Q: What surface of the target, protein S100 from Percomorphaceae, does this minibinder cover?

Target: MSKLQNLKMSELQNAMESLVAVFHNYSSKEGDKYKLNKSELKTLLQEELGDFMAVSNDPRRVECILEDLDENGDGEVDFQEFVVLVAALTVACNDFFEDFL

Starting binder: QKSLEEILEELEEKGDKLENAVDNGGSRREIRDKWRDVIDTLREFIRLAKRGDADLYLLLRAAATAVISRRAILRYIKRLLN

In silico complex, binder last:
């Protein structure tokens, strides 16, 4: 494995650790410390993805994606659902990025 | 039929190629094409992951790749806008 590939594996591990840390930082504030309620999720998106979301600015897609992921119907998001949400948000913002490409 | 693991490996490879294109001065067309490759593969991964018993580690790797790829595109767009 090349030194460049090793640096990228470390970068991937750092990104995964950051996702865990960000989730816990917001989920631990209120209620169930291992789930995000709607308020915590909204705050997380605004504070951690705010510059990206300000450029994309499509909160209706976030609401739709969240509704699709909330299979329990309890209005809360566990870590697995959060991880899927992050991936889905990237796909949802594609239309915006293609305007620049 | 590709497994979720195989699709994830493709996603990570395509994410790496996008990053390299952005950071090594790839053409606009090249970066657009590689971004589309990432998005197409990510859609496929998400579709299969929603169907059932996705391994959390695989989901986490996919989300991390999505974050890294989004950051790369953002770096490129910021350079275009000066």
């Amino acid at each position: 494995m090349s030194k460049l590939q090793n640096l990228k594996m470390s970068e991937l591990q750092n990104a995964m650790e950051s996702l865990v840390a960000v989730f816990h930082n917001y989920s631990s504030k209120e209620g169930d410390k291992y789930k995000l309620n709607k308020s915590e999720l909204k705050t997380l998106l605004q504070e951690e993805l705010g510059d990206f979301m300000a450029v994309s600015n499509d909160p209706r897609r976030v609401e739709c994606i969240l509704e699709d992921l909330d299979e329990n119907g309890d209005g809360e998001v566990d870590f697995q659902e959060f991880v899927v949400l992050v991936a889905a948000l990237t796909v949802a913002c594609n239309d915006f990025f293609e305007d620049f490409l | 039929q590709k497994s979720l693991e195989e699709i994830l490996e493709e996603l990570e490879e395509k994410g790496d190629k996008l990053e390299n294109a952005v950071d090594n001065g790839g053409s606009r067309r090249e970066i657009r094409d590689k971004w589309r490759d990432v998005i197409d593969t990510l859609r496929e991964f998400i579709r299969l992951a929603k169907r059932g018993d996705a391994d959390l580690y695989l989901l986490l790797r996919a989300a991390a790749t999505a974050v890294i790829s989004r950051r790369a595109i953002l770096r490129y767009i910021k350079r275009l806008l000066n």

A: A mostly helical, largely hydrophobic one. The binder's second and third helices cover target residues Leu12 to Leu19, Phe52, and much of the stretch from Phe79 to Leu101. Every structure and binding outcome here is a computed prediction, not a laboratory measurement.

Q: With the starting binder as the baseline, what do L42M and I46K do?

A: In the binder's second helix, Leu42 rests on the target's Ala87, Thr90 and Val91, and Ile46 on Ala87 and Ala88. Predicted affinity falls sharply, and no reliable pose emerges. Lysine's charge probably suits those alanines poorly, though the methionine may contribute.

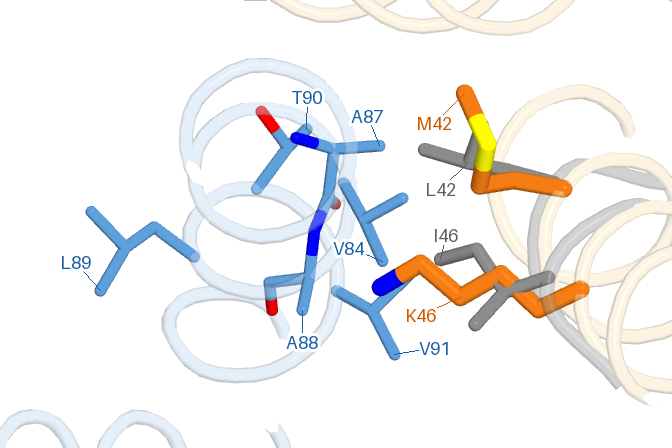
L42M and I46K in the baseline pose near target Ala87, Ala88 and Val91, with old side chains gray, new ones orange and target residues blue. Only one of the repeated predictions is pictured each time, with dashes for its possible hydrogen bonds; only those that persist from model to model count as bonds in the text.

Q: What about E12W, L60R and R70N?

A: The binder's Glu12 grazes target Leu12. In its third helix, Leu60 lies against target Met16, Leu19 and Phe79, and Arg70 against Phe52 and Phe97. There is a large fall in predicted affinity, with the binder's placement uncertain. Arginine in Leu60's oily surroundings is a plausible cause, but not an isolated one.

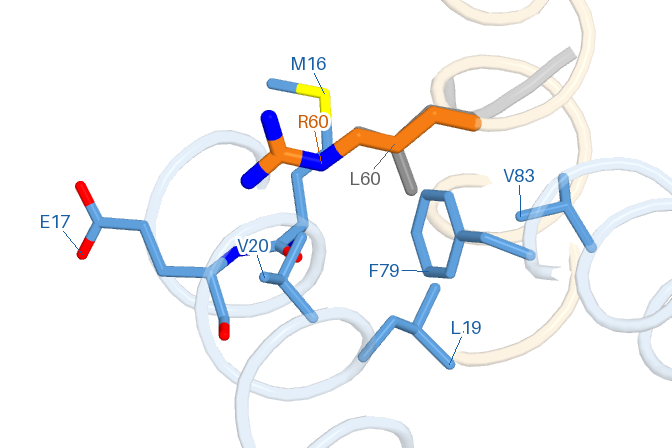
L60R in the baseline pose, near target Met16, Leu19 and Phe79.

Q: And D16F, L42F and K78L?

A: The binder's Asp16 touches target Lys8, Leu42 sits on Ala87, Thr90 and Val91, and Lys78 has no lasting partner. Predicted affinity falls steeply, leaving no dependable pose. A rigid ring at 42 may crowd the target helix, and removing Asp16 takes a negative charge away from Lys8.

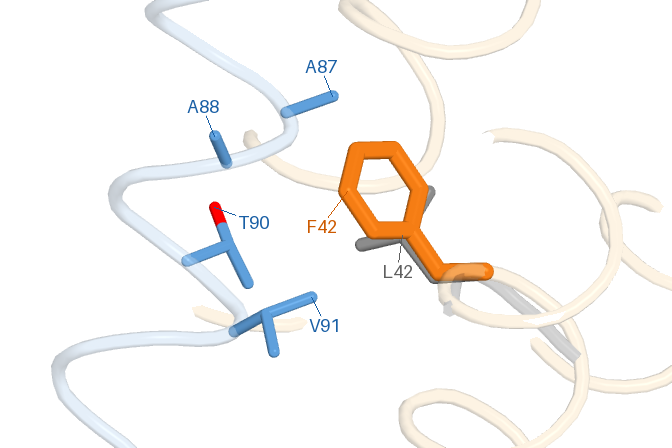
L42F in the baseline pose, facing target Ala87, Thr90 and Val91.

Q: How do R61L and I77L fare?

A: Arg61 leans on the target's Met16, and Ile77 on its Phe97 and Phe100. Predicted affinity falls a long way, and the complex cannot be modelled with confidence. Leucine should suit both hydrophobic settings, so the contacts don't explain this.

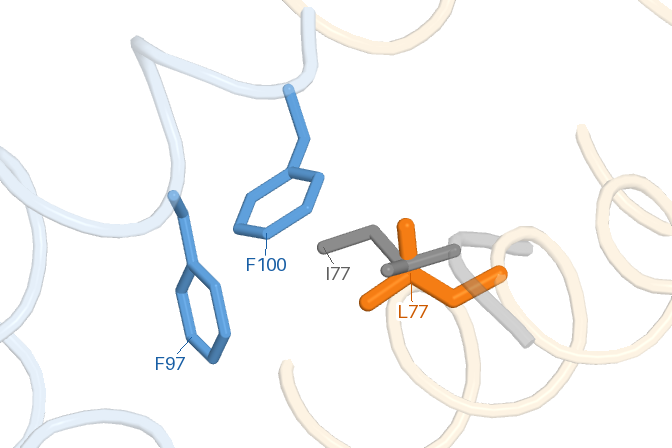
I77L in the baseline pose, beside target Phe97 and Phe100.

Q: What happens with A63R, L74V and K78E?

A: Ala63 nestles against target Val83 and Val86, Leu74 meets Phe97, and Lys78 holds no regular contact. This variant's predicted affinity falls heavily, and its pose is unresolved. A long, charged arginine likely struggles to fit where only a methyl group met the valines.

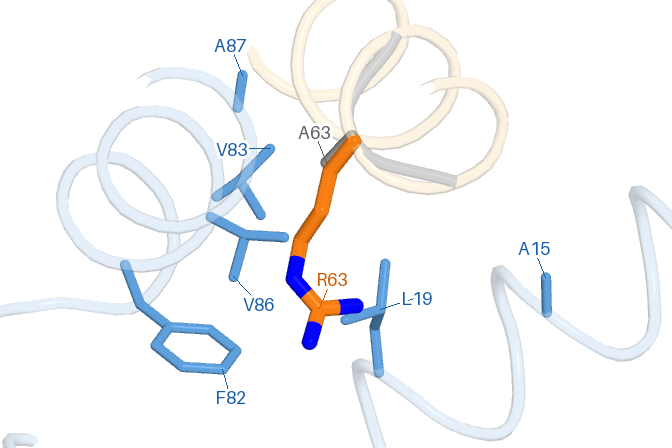
A63R in the baseline pose, near target Leu19, Val83 and Val86.

Q: What of Y57I, A63I and I73L?

A: Tyr57 covers the target's Met16, Ala63 its Val83 and Val86, and Ile73 its Phe97 and Leu101. The result is a steep fall in predicted affinity, without a trustworthy pose. Isoleucine brings no charge to 63, so bulk alone may matter there, although the other edits could be responsible.

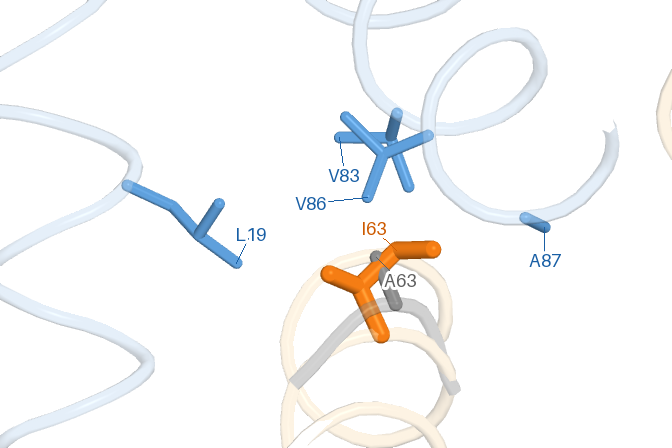
A63I with target Leu19, Val83, Val86 and Ala87.

Q: And K17L with L74M?

A: Lys17, in the binder's first helix, makes no persistent target contact, while Leu74 touches target Phe97. Predicted affinity holds about level, so the baseline stays. Leu17 also finds no steady partner, and Met74 keeps the Phe97 contact, apparently one serviceable hydrophobic chain replacing another.

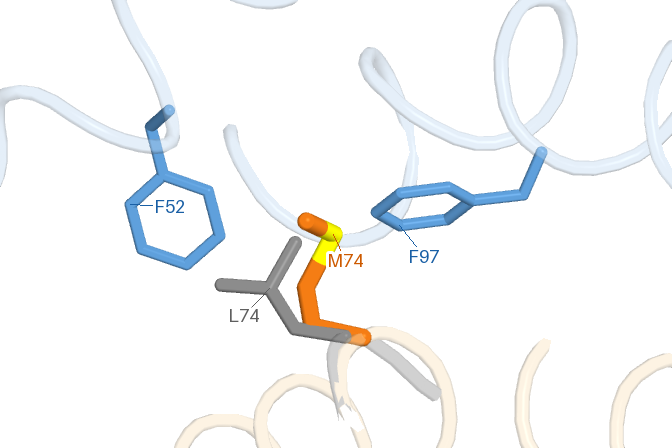
L74M beside target Phe52 and Phe97.

Q: What do R36E, A63V and K78R do?

A: Arg36 forms a salt bridge with the target's Glu98, Ala63 faces its Val83 and Val86, and Lys78 is largely free. Predicted affinity falls sharply, and no convincing arrangement appears. Glu36 would repel its former partner, and valine enlarges position 63; either could be enough.

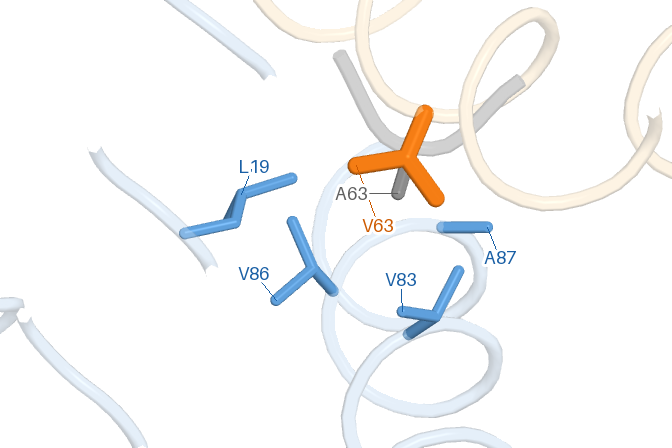
A63V near target Val83, Val86 and Ala87.

Q: How about W35M and R70Q?

A: Trp35 hydrogen-bonds to target Asn94 and packs against Phe97 and Leu101, while Arg70 lies along Phe52 and Phe97. Predicted affinity falls far below the baseline's, with the pose in doubt. Methionine lacks tryptophan's broad ring and hydrogen-bond donor, and glutamine is shorter than arginine, so both may loosen the cover over Phe97.

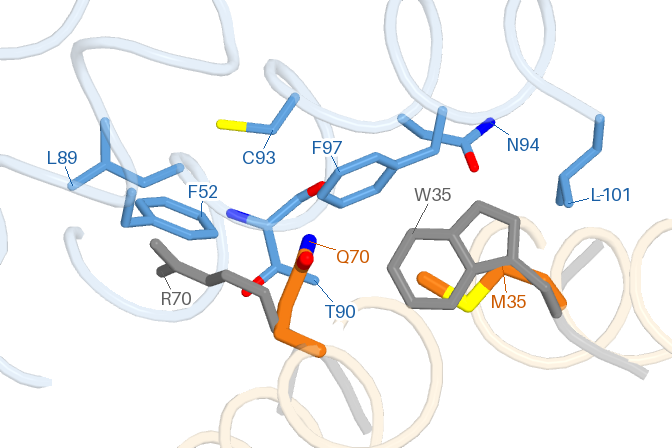
W35M and R70Q around target Phe52, Asn94, Phe97 and Leu101.

Q: What follows from E12V and L74N?

A: The binder's Glu12 only brushes target Leu12, and Leu74 rests on Phe97. The fall in predicted affinity is large. Val12 has no steady contact, Asn74 hydrogen-bonds to target Asp51 instead of packing on Phe97, and the binder's Arg28 gains a hydrogen bond to the target's Leu101 backbone. The new polar bonds seemingly fail to repay the lost hydrophobic packing, though Val12 may share the blame.

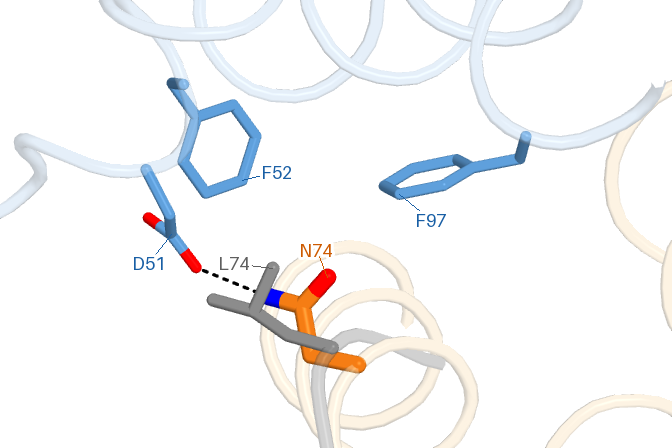
L74N with target Asp51, Phe52 and Phe97.

Q: And R43H, I46E and R70V?

A: Arg43 touches the target's Val91, Ile46 its Ala87 and Ala88, and Arg70 its Phe52 and Phe97. Predicted affinity falls greatly, and the binder has no well-defined position. Both charge signs have now fared badly at 46, in company with other edits, suggesting a nonpolar preference. Valine at 70 may also lack reach.

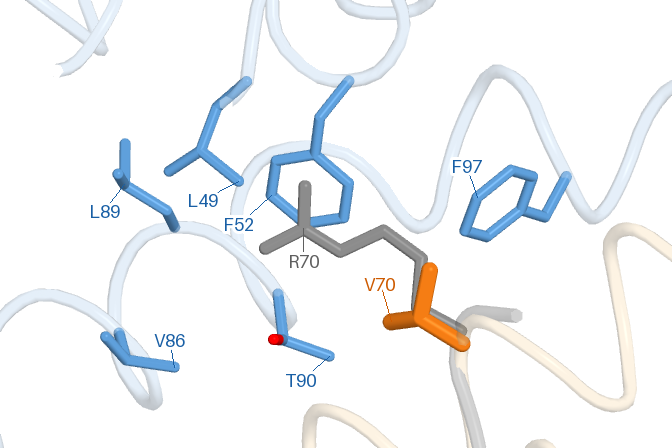
R70V near target Phe52, Thr90 and Phe97.

Q: What about N20Q, L56F and R70F?

A: Asn20 skims target Lys8, Leu56 sits on Phe79 and Gln80, and Arg70 on Phe52 and Phe97. Predicted affinity falls substantially. Gln20 has no lasting contact, the binder's Phe56 keeps its partners, and its Phe70 adds target Cys93. However, the binder's Leu59 loses target Val84. Perhaps the stiff rings shift the third helix, but the cause is uncertain.

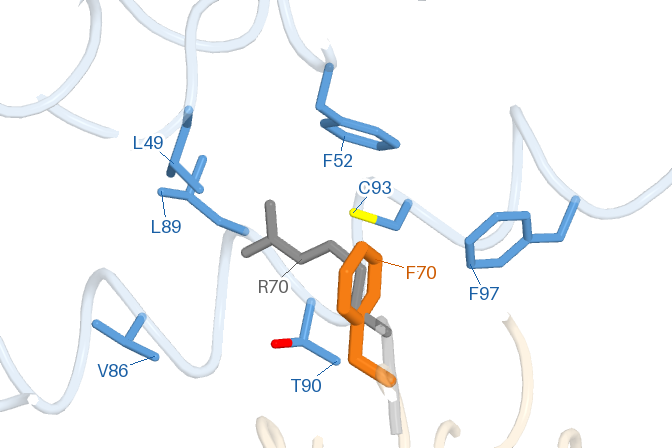
R70F among target Phe52, Cys93 and Phe97.

Q: How does a variant with E12Q, A54L and L56V do?

A: Glu12 hardly reaches target Leu12, Ala54 in a binder loop just grazes Gln80, and Leu56 meets Phe79 and Gln80. Down goes predicted affinity, by a wide margin, and no pose is dependable. Valine is shorter than leucine and less comfortable in a helix, which might matter, but three changes blur the explanation.

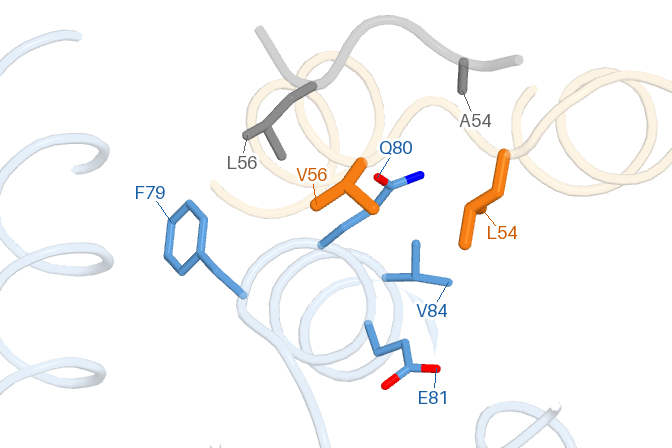
A54L and L56V in the baseline pose, near target Phe79 and Gln80.

Q: What do A66S, R70M and L74M do?

A: Along the third helix, Ala66 touches target Thr90, Arg70 touches Phe52 and Phe97, and Leu74 touches Phe97. Predicted affinity rises, and this variant becomes the baseline. Ser66 stays on Thr90, Met70 adds Thr90 and Cys93 to the two rings, and Met74 adds Asp51. Methionine at 70 plausibly retains much of arginine's reach and flexibility without its charge. L74M was roughly neutral alongside K17L, but no variant separates these three edits.

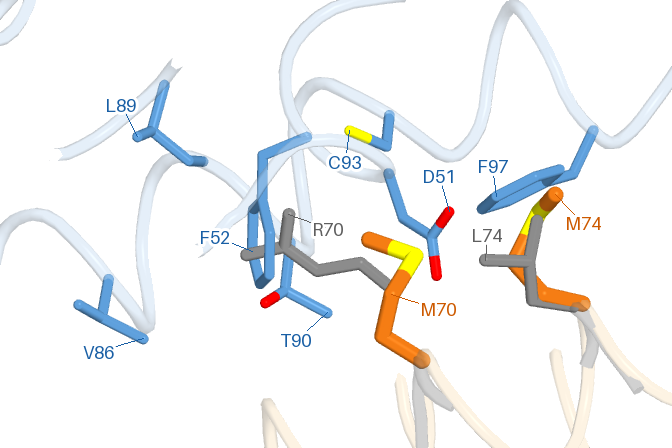
R70M and L74M with target Asp51, Phe52, Thr90, Cys93 and Phe97.

Q: From that baseline, what about R43A, L60W and L81S?

A: Arg43 meets the target's Val91, Leu60 its Met16, Leu19 and Phe79, and Leu81 its Phe100. Predicted affinity is essentially unchanged, and the edits are not kept. Ala43 still touches Val91, while Ser81 lets go of Phe100. Trp60 keeps Met16 and Phe79, trades Leu19 for Val20, and hydrogen-bonds to Met16's backbone. There seems to be room for a large ring at 60, though gains and losses may cancel.

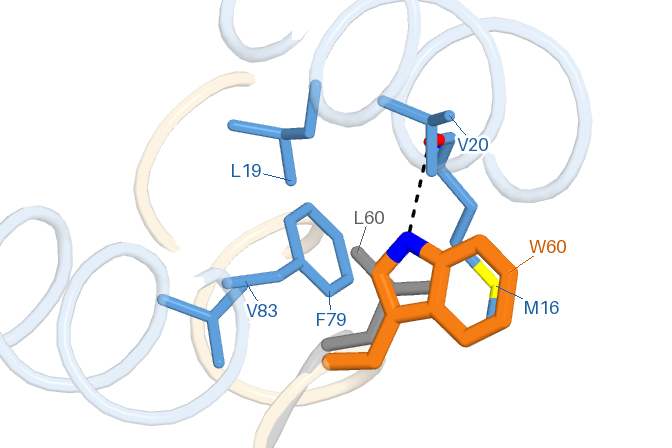
L60W beside target Met16, Leu19, Val20 and Phe79.

Q: And A63L with A64Q?

A: Ala63 fits against target Val83 and Val86, and Ala64 against Ala15 and Met16. Predicted affinity falls drastically, with no credible pose. These alanines probably let the third helix lie close to the target, and longer side chains would push it away.

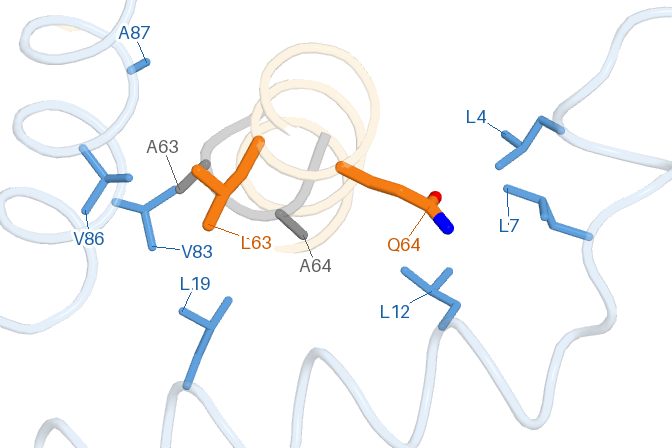
A63L and A64Q near target Leu12, Leu19, Val83 and Val86.

Q: What happens with R43Q and T65R?

A: Arg43 lies on target Val91, and Thr65 makes glancing contact with Leu12. A large fall in predicted affinity follows, and the pose is unsettled. Since alanine was tolerated at 43, suspicion leans toward a bulky, charged Arg65 near Leu12, though glutamine is not cleared.

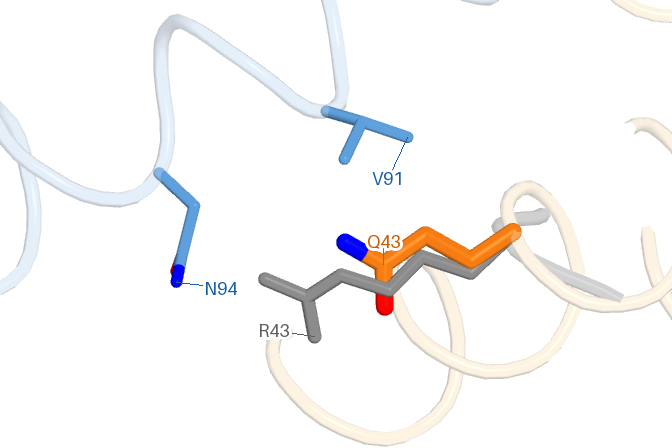
R43Q in the baseline pose, near target Val91 and Asn94.

Q: How do I46L and I77V fare?

A: Ile46 covers the target's Ala87 and Ala88, and Ile77 its Phe97 and Phe100. Predicted affinity rises, so both edits enter the baseline. Leu46 and Val77 keep the same partners, and the binder's Glu19 gains a salt bridge with target Lys8. Subtle reshaping may seat the binder better, but neither edit can be credited alone.

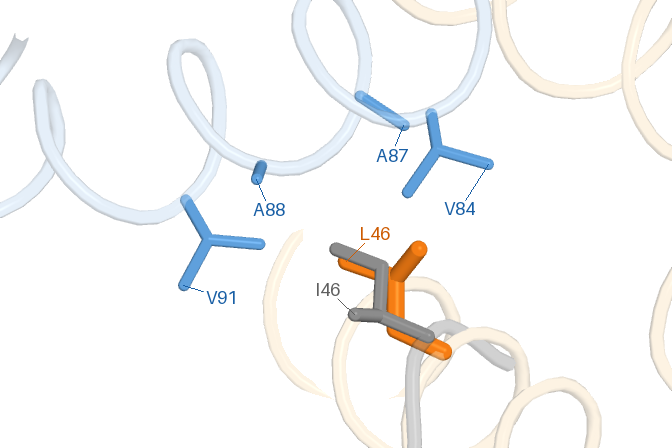
I46L facing target Val84, Ala87, Ala88 and Val91.

Q: Which design comes out best overall?

A: That one, carrying I46L, A66S, R70M, L74M and I77V. Its interface is modelled confidently, and its predicted affinity exceeds the starting binder's.

Final binder: QKSLEEILEELEEKGDKLENAVDNGGSRREIRDKWRDVIDTLREFLRLAKRGDADLYLLLRAAATSVISMRAIMRYVKRLLN

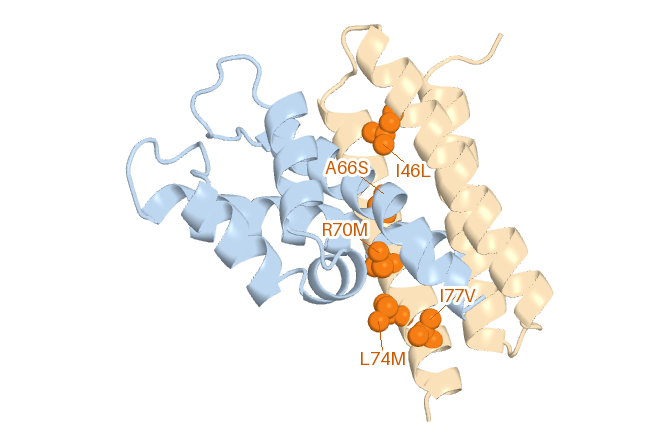
The final complex, with the target pale blue, the binder pale orange and side chains that differ from the start as orange spheres.

Q: So what does this target want from a binder?

A: The predictions favor closely fitted hydrophobic side chains. The target's Phe52, Cys93 and Phe97 suit a flexible methionine at binder position 70, with Trp35, Ile73, Met74 and Val77 also covering Phe97. Binder Leu42 and Leu46 suit the patch around target Ala87, Leu56 suits Phe79, and leucine or tryptophan at 60 suits Met16. Positions 63 and 64 appear best left as alanine; every variant enlarging 63 fares much worse. The favored design also keeps polar links from binder to target: Trp35 to Asn94, Arg36 to Glu98, Glu19 to Lys8, and Arg28 and Arg32 to the backbone at the target's end.

The predictions argue against charge at 46 or 60, charge reversal at 36, shorter polar residues at 70 or 74, and assuming that an added contact means tighter binding. Because every variant combines edits, these preferences remain inferences.